The target was a bacterial PLAT domain-containing protein: MAIPSGSGTEVLKVALTAGVTNAESVILTGVANHIYTILSVTLCETSGNAETFDMYVDDDAGGTDYEVLSDSALGANETFVYNDRLVLSGTDALCVQLASAGDVDVVVSYIDQDWT

The starting design was a helical minibinder of 93 residues: SNSMSVEEFERLLDEIVRRAREAALEALREGRSAREVVAYIELVMADAFERFRAWLRGVDPGDQPVIKEGARVLRRAQRRLRRLILEILREYS

Co-folded model of the target and the binder:
């Protein structure tokens, strides 16, 4: 992998969030002067009931204006994988929220690059 | 200079998304399967990411606002391409 012109290192990491429901859940928050490249986001429905979910980026400049997936279906006990290599810069946060009460586990694999 | 401004990068990705939409819709009109067209759009998605990586190599690491804007540009393109995939799957599934 080519290293940007900064002095960064690249570290493979995993973030685990259990029990996402219809409250907004912050799955992964970036770090100032870091670039996170999300390799995959895996969502697994665990309540036995089909759900509808949103996945979005809460940009640290003012909100949740970047829906990545809107009103997406997730069947009972189904697993959904997102792998479009989404990038978070600075303290951007990846968030998930169900449309109704439910139980979804989320696993994110990502590369953390320090651009300090 | 070999560096591309974030505005030039945005125009590049806007053009890629526009052409991908046109090509996808034309392929569907010619009778290609939704599966084939979705696969094409997923390759365009990968290309957009690689162009972000290429653009990033020319950016000053200390220019964090430019890097953040570039990440936003990529996210907007990815969202448009993913929405197109979902529209195609809804209409042809």
């Amino acid at each position: 992998m080519a290293i940007p012109s900064g002095s960064g290192t690249e570290v493979l990491k995993v973030a685990l969030t259990a029990g996402v429901t219809n409250a907004e859940s912050v799955i992964l928050t970036g770090v100032a002067n870091h670039i996170y490249t999300i390799l995959s986001v895996t969502l697994c429905e665990t309540s036995g009931n089909a759900e509808t979910f949103d996945m979005y980026v809460d940009d640290d400049a003012g909100g949740t204006d970047y829906e990545v997936l809107s009103d997406s279906a997730l069947g009972a006990n189904e697993t959904f994988v997102y792998n479009d290599r989404l990038v978070l810069s600075g303290t951007d946060a990846l968030c998930v929220q169900l449309a109704s009460a439910g139980d979804v586990d989320v696993v994110v694999s990502y590369i953390d690059q320090d651009w300090t | 200079s070999n560096s591309m401004s974030v505005e030039e990068f945005e125009r590049l990705l806007d053009e890629i998304v526009r052409r991908a939409r046109e090509a996808a819709l034309e392929a569907l009109r010619e009778g290609r399967s939704a599966r084939e067209v979705v696969a094409y759009i997923e390759l365009v998605m990968a290309d957009a990411f690689e162009r972000f990586r290429a653009w990033l190599r020319g950016v000053d690491p200390g220019d964090q606002p430019v890097i953040k804007e570039g990440a936003r540009v990529l996210r907007r393109a990815q969202r448009r391409l993913r929405r197109l995939i979902l529209e195609i799957l809804r209409e042809y599934s």

The site spanned strands and loops of the target, where the hydrophobic I35, V87 and W115 were accompanied by the acidic D59, D60, D84 and D92. The binder faced it with its second and third helices and the loop between them. All structures and binding changes described here were computed predictions, not experimental observations. Each design carried one substitution relative to the reference, the best design up to that point.

The A71R design was predicted to bind far less well than the reference. A71, in the third helix, had only grazed target V87 and S89, and with arginine no reliable complex was obtained. A long, charged side chain was probably hard to accommodate against the valine.

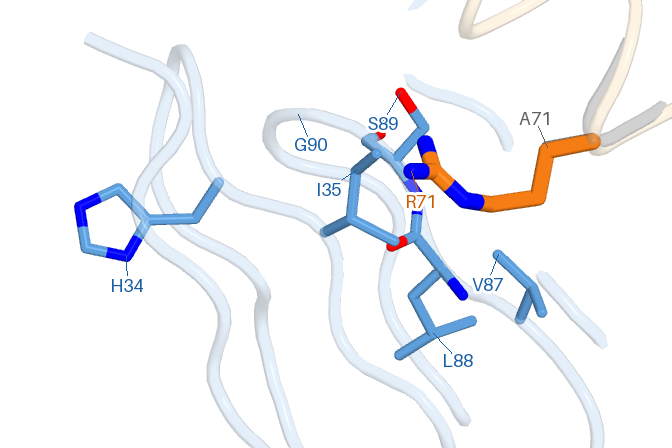
A71R overlaid on the earlier pose, with the old side chain gray, the new one orange and target residues, including V87 and S89, blue. Here and below, any dashes link polar atoms that lie close in one sampled model; the text counts only contacts that most of the models share.

F49D was flagged for a large predicted loss of affinity. The phenylalanine, in the second helix, had rested against target T37, R85 and V87, whereas the variant could not be placed with confidence. Aspartate presumably removed a broad nonpolar surface and introduced a charge that was costly to bury.

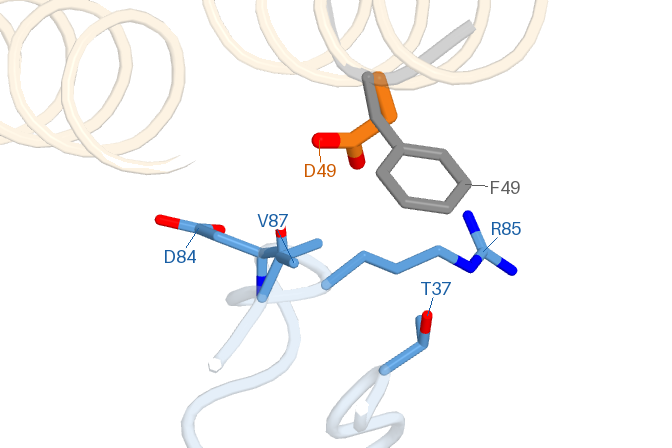
F49D overlaid on the earlier pose, with target T37, R85 and V87.

L56E probably impaired binding severely, according to the prediction. L56, late in the second helix, had lain against target I35 and W115. Glutamate, a likely mismatch for these hydrophobic partners, left the binding mode uncertain.

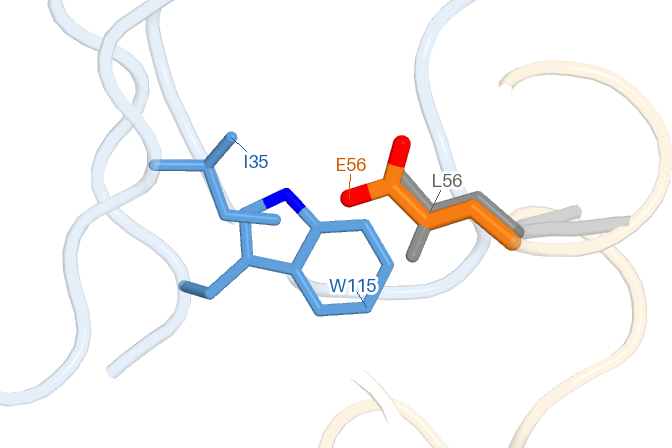
L56E overlaid on the earlier pose, with target I35 and W115.

Of the reference and the R72A design, the reference was by far the better predicted binder. Alanine could not replace the salt bridge from this third-helix arginine to target D59, which may explain why no dependable complex emerged.

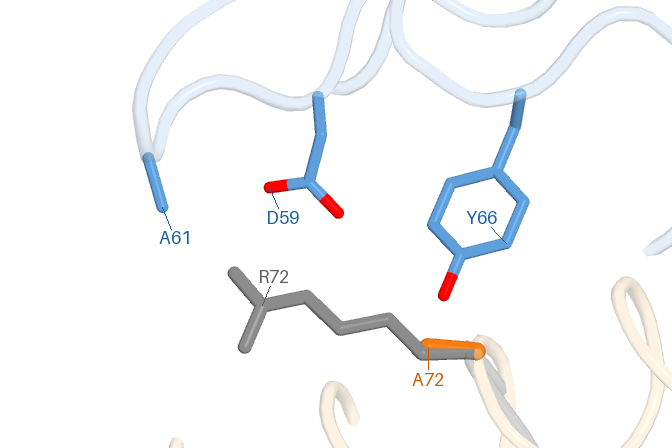
R72A overlaid on the earlier pose, with target D59 and Y66.

K68M registered a large loss in computed affinity. The lysine, also in the third helix, had formed salt bridges with target D60 and D92 and a hydrogen bond to the S89 backbone. Methionine offered similar length without the charge or the donor, and the variant's uncertain placement suggested that length alone was insufficient.

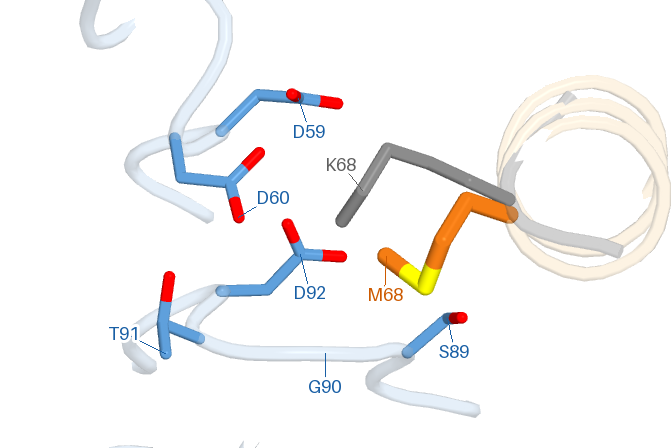
K68M overlaid on the earlier pose, with target D60, S89 and D92.

R53F was expected to weaken binding greatly. R53, in the second helix, had made only marginal contact with target E10, yet the variant had no reliable bound structure. The contacts did not explain so large an effect.

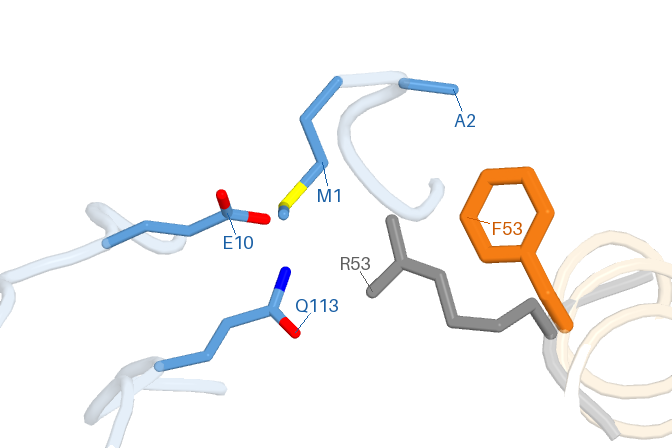
R53F overlaid on the earlier pose, with target E10 and Q113.

Between the R75I design and the reference, the prediction strongly favored the reference. From the third helix, R75 had packed against target V57 and L86, paired with D59 and D92, and hydrogen-bonded to the V87 backbone. Isoleucine gave no convincing complex, probably because it supplied none of this polar chemistry.

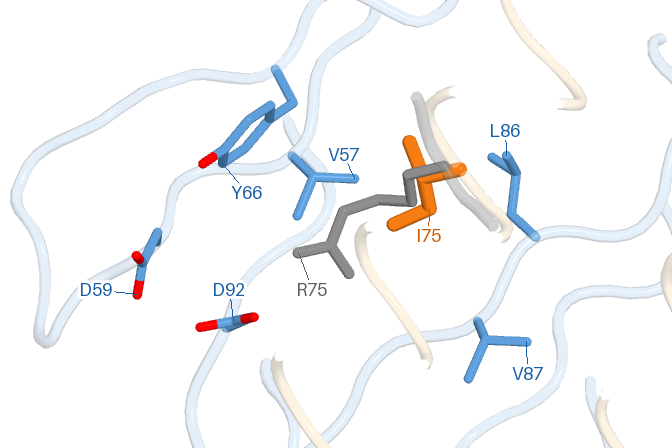
R75I with target V57, D59, L86, V87 and D92.

For I67F, the prediction signalled a steep fall in affinity. I67, early in the third helix, had contacted target I35 and W115. Phenylalanine was also hydrophobic, but the variant could not be positioned reliably, suggesting that the ring was too bulky.

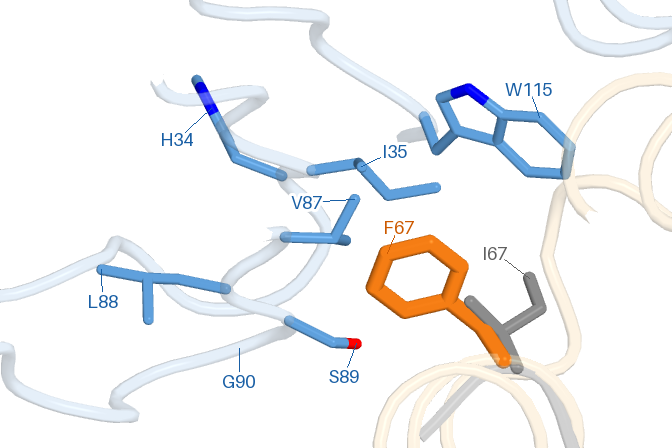
I67F overlaid on the earlier pose, with target I35 and W115.

I67V was expected to improve binding greatly, and this design became the reference. Valine retained the packing against target I35 and W115, while P61 in the binder's loop gained contact with target T116. Taken with the phenylalanine result, this suggested that a smaller side chain let this end of the binder settle more comfortably.

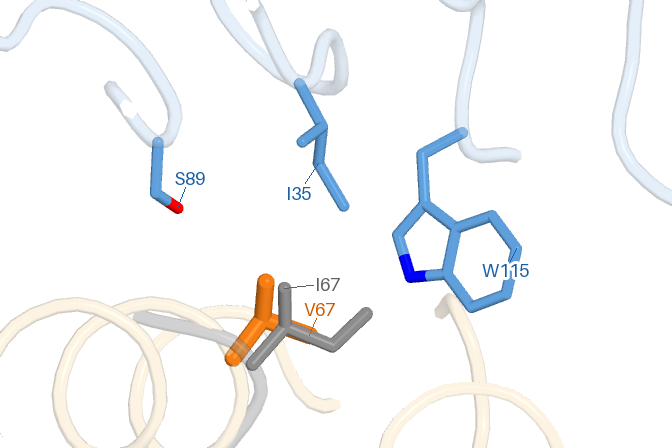
I67V with target I35, S89 and W115.

Of the new reference and its L56V variant, the reference was much the stronger predicted binder. Valine preserved hydrophobicity but yielded no trustworthy complex. It was plausibly too short to reach target I35 and W115 as leucine had, so the trimming that suited position 67 did not transfer to position 56.

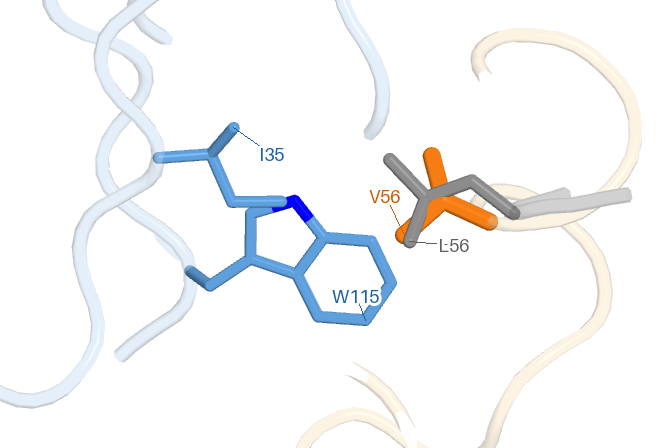
L56V with target I35 and W115.

A71I was flagged for a predicted gain in affinity and was carried forward with I67V. Where alanine had scarcely reached target V87 and S89, isoleucine packed against both. Binder K68 also gained a hydrogen bond to target S89, although binder V67 lost its packing against target I35 and W115. Filling the space beside the target's valine apparently outweighed that loss.

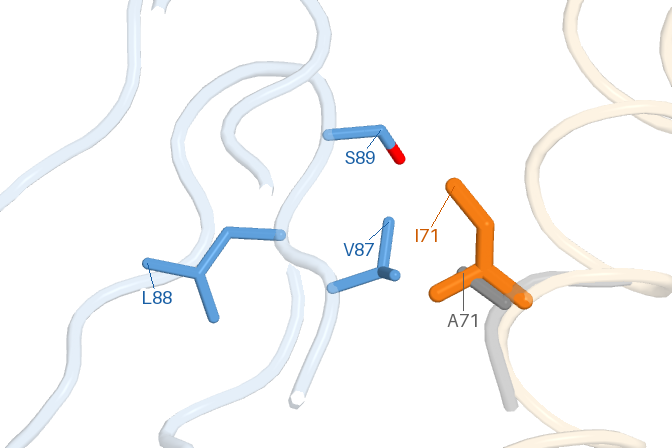
A71I with target V87, L88 and S89.

L56Y probably weakened binding sharply, as judged by the computation. The leucine's contacts with target I35 and W115 gave way to an ill-defined complex. Although aromatic rings often pack well against tryptophan, tyrosine may have been too large or too polar here.

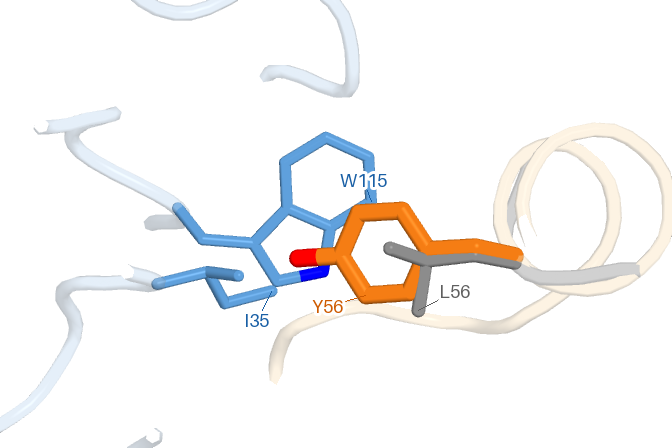
L56Y overlaid on the earlier pose, with target I35 and W115.

Set against the reference, the I71K design was by far the poorer predicted binder. Isoleucine's packing against target V87 and S89 was exchanged for an uncertain binding mode. As with arginine earlier, the likely difficulty was a long, charged side chain in a partly buried position.

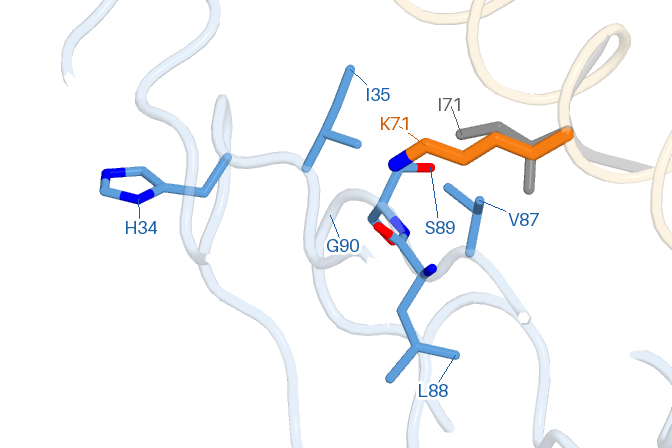
I71K overlaid on the earlier pose, with target V87 and S89.

M45K registered a loss in computed affinity. Lysine at this second-helix position kept the methionine's packing against target D84 and added a salt bridge to it, but binder E42 now lay close to the same aspartate. Repulsion between the acids, or the cost of stripping water from the lysine, may have exceeded the benefit of the new pairing.

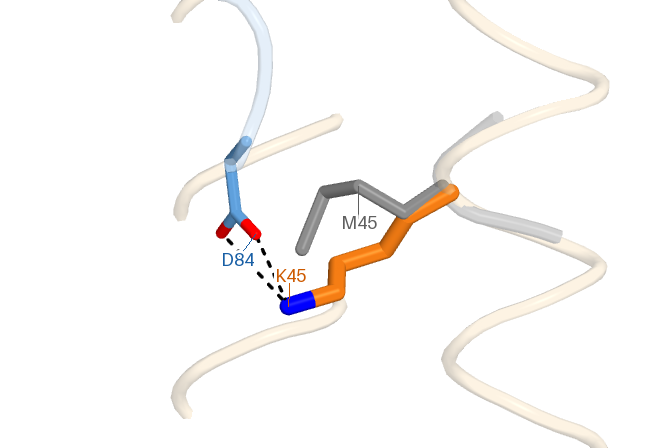
M45K with target D84.

F49R was predicted to impair binding severely. With arginine replacing the ring that had covered target T37, R85 and V87, no reliable complex was found. Charges of both signs had now fared badly, pointing to a need for nonpolar packing.

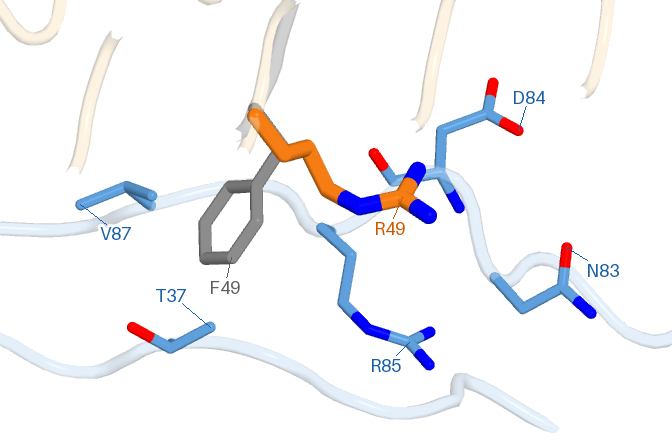
F49R overlaid on the earlier pose, with target T37, R85 and V87.

When L56E was repeated alongside V67 and I71, the reference was again much the better predicted binder. The variant's placement remained uncertain, so the retained substitutions apparently could not compensate for losing leucine against target I35 and W115.

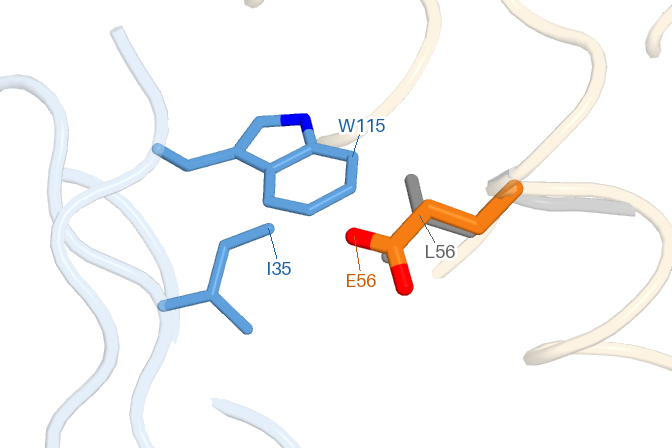
The repeated L56E overlaid on the earlier pose, with target I35 and W115.

For R82F, the prediction signalled a large loss of affinity. R82, further along the third helix, had formed a salt bridge with target D84. Phenylalanine gave no well-defined complex, perhaps because it left that carboxylate facing a nonpolar ring.

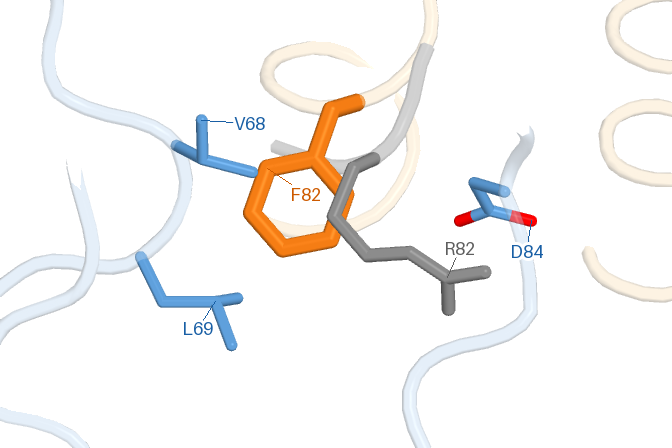
R82F with target V68, L69 and D84.

R75E was expected to weaken binding greatly. The arginine had paired with target D59 and D92, touched L86 and bonded to the V87 backbone. Glutamate probably turned attraction to the aspartates into repulsion and, like isoleucine, left the binder without a dependable placement.

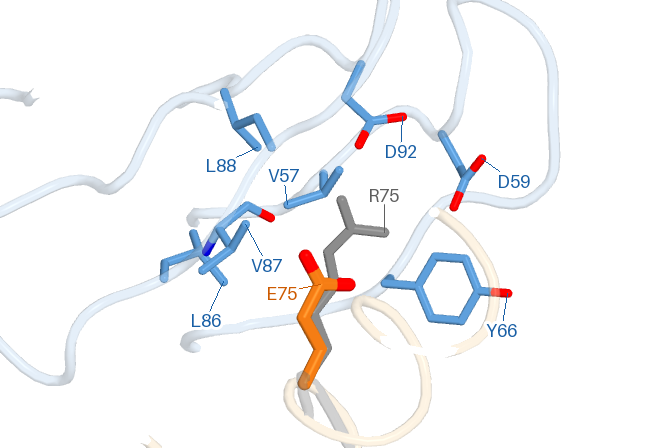
R75E overlaid on the earlier pose, with target D59, L86, V87 and D92.

Of the reference and the Q64T design, the reference was predicted to bind far better. Q64, near the start of the third helix, only brushed target N33 and W115 in the reference, yet threonine left the complex unresolved. These slight contacts did not account for the result.

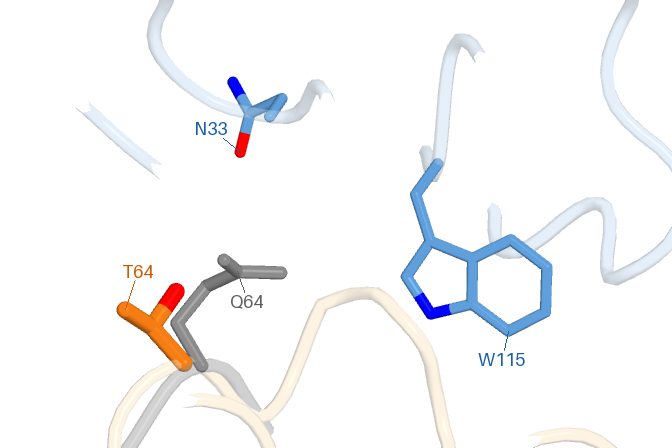
Q64T overlaid on the earlier pose, with target N33 and W115.

The best design overall combined I67V and A71I, had a confidently modelled interface, and was predicted to bind far better than the starting design: SNSMSVEEFERLLDEIVRRAREAALEALREGRSAREVVAYIELVMADAFERFRAWLRGVDPGDQPVVKEGIRVLRRAQRRLRRLILEILREYS

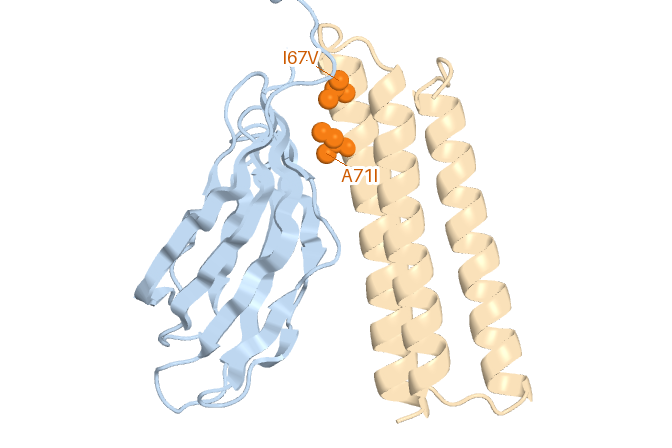
The whole final complex, with the target pale blue, the binder pale orange and the I67V and A71I side chains as orange spheres.

Taken together, the predictions favored closely fitted hydrophobic side chains over target I35, V87 and W115. On the binder, this meant phenylalanine rather than a charged residue at position 49, leucine rather than a shorter, aromatic or acidic residue at 56, the small valine at 67, and isoleucine rather than alanine or a basic residue at 71. Binder F52, P61 and L74 added packing, and Q78 and R79 hydrogen-bonded to the target backbone, but none of these was varied.

Opposite the target's aspartates, the predictions favored keeping the binder's basic residues: K68 for D60 and D92, R72 for D59, R75 for D59 and D92, and R82 for D84. An added salt bridge was not necessarily beneficial, since methionine outranked lysine at position 45. They also favored retaining binder R53 and Q64 despite their sparse contacts. The main changes they disfavored were burying charge against the hydrophobic surface, introducing bulky rings beside target W115, and removing or reversing the positive charges along the third helix.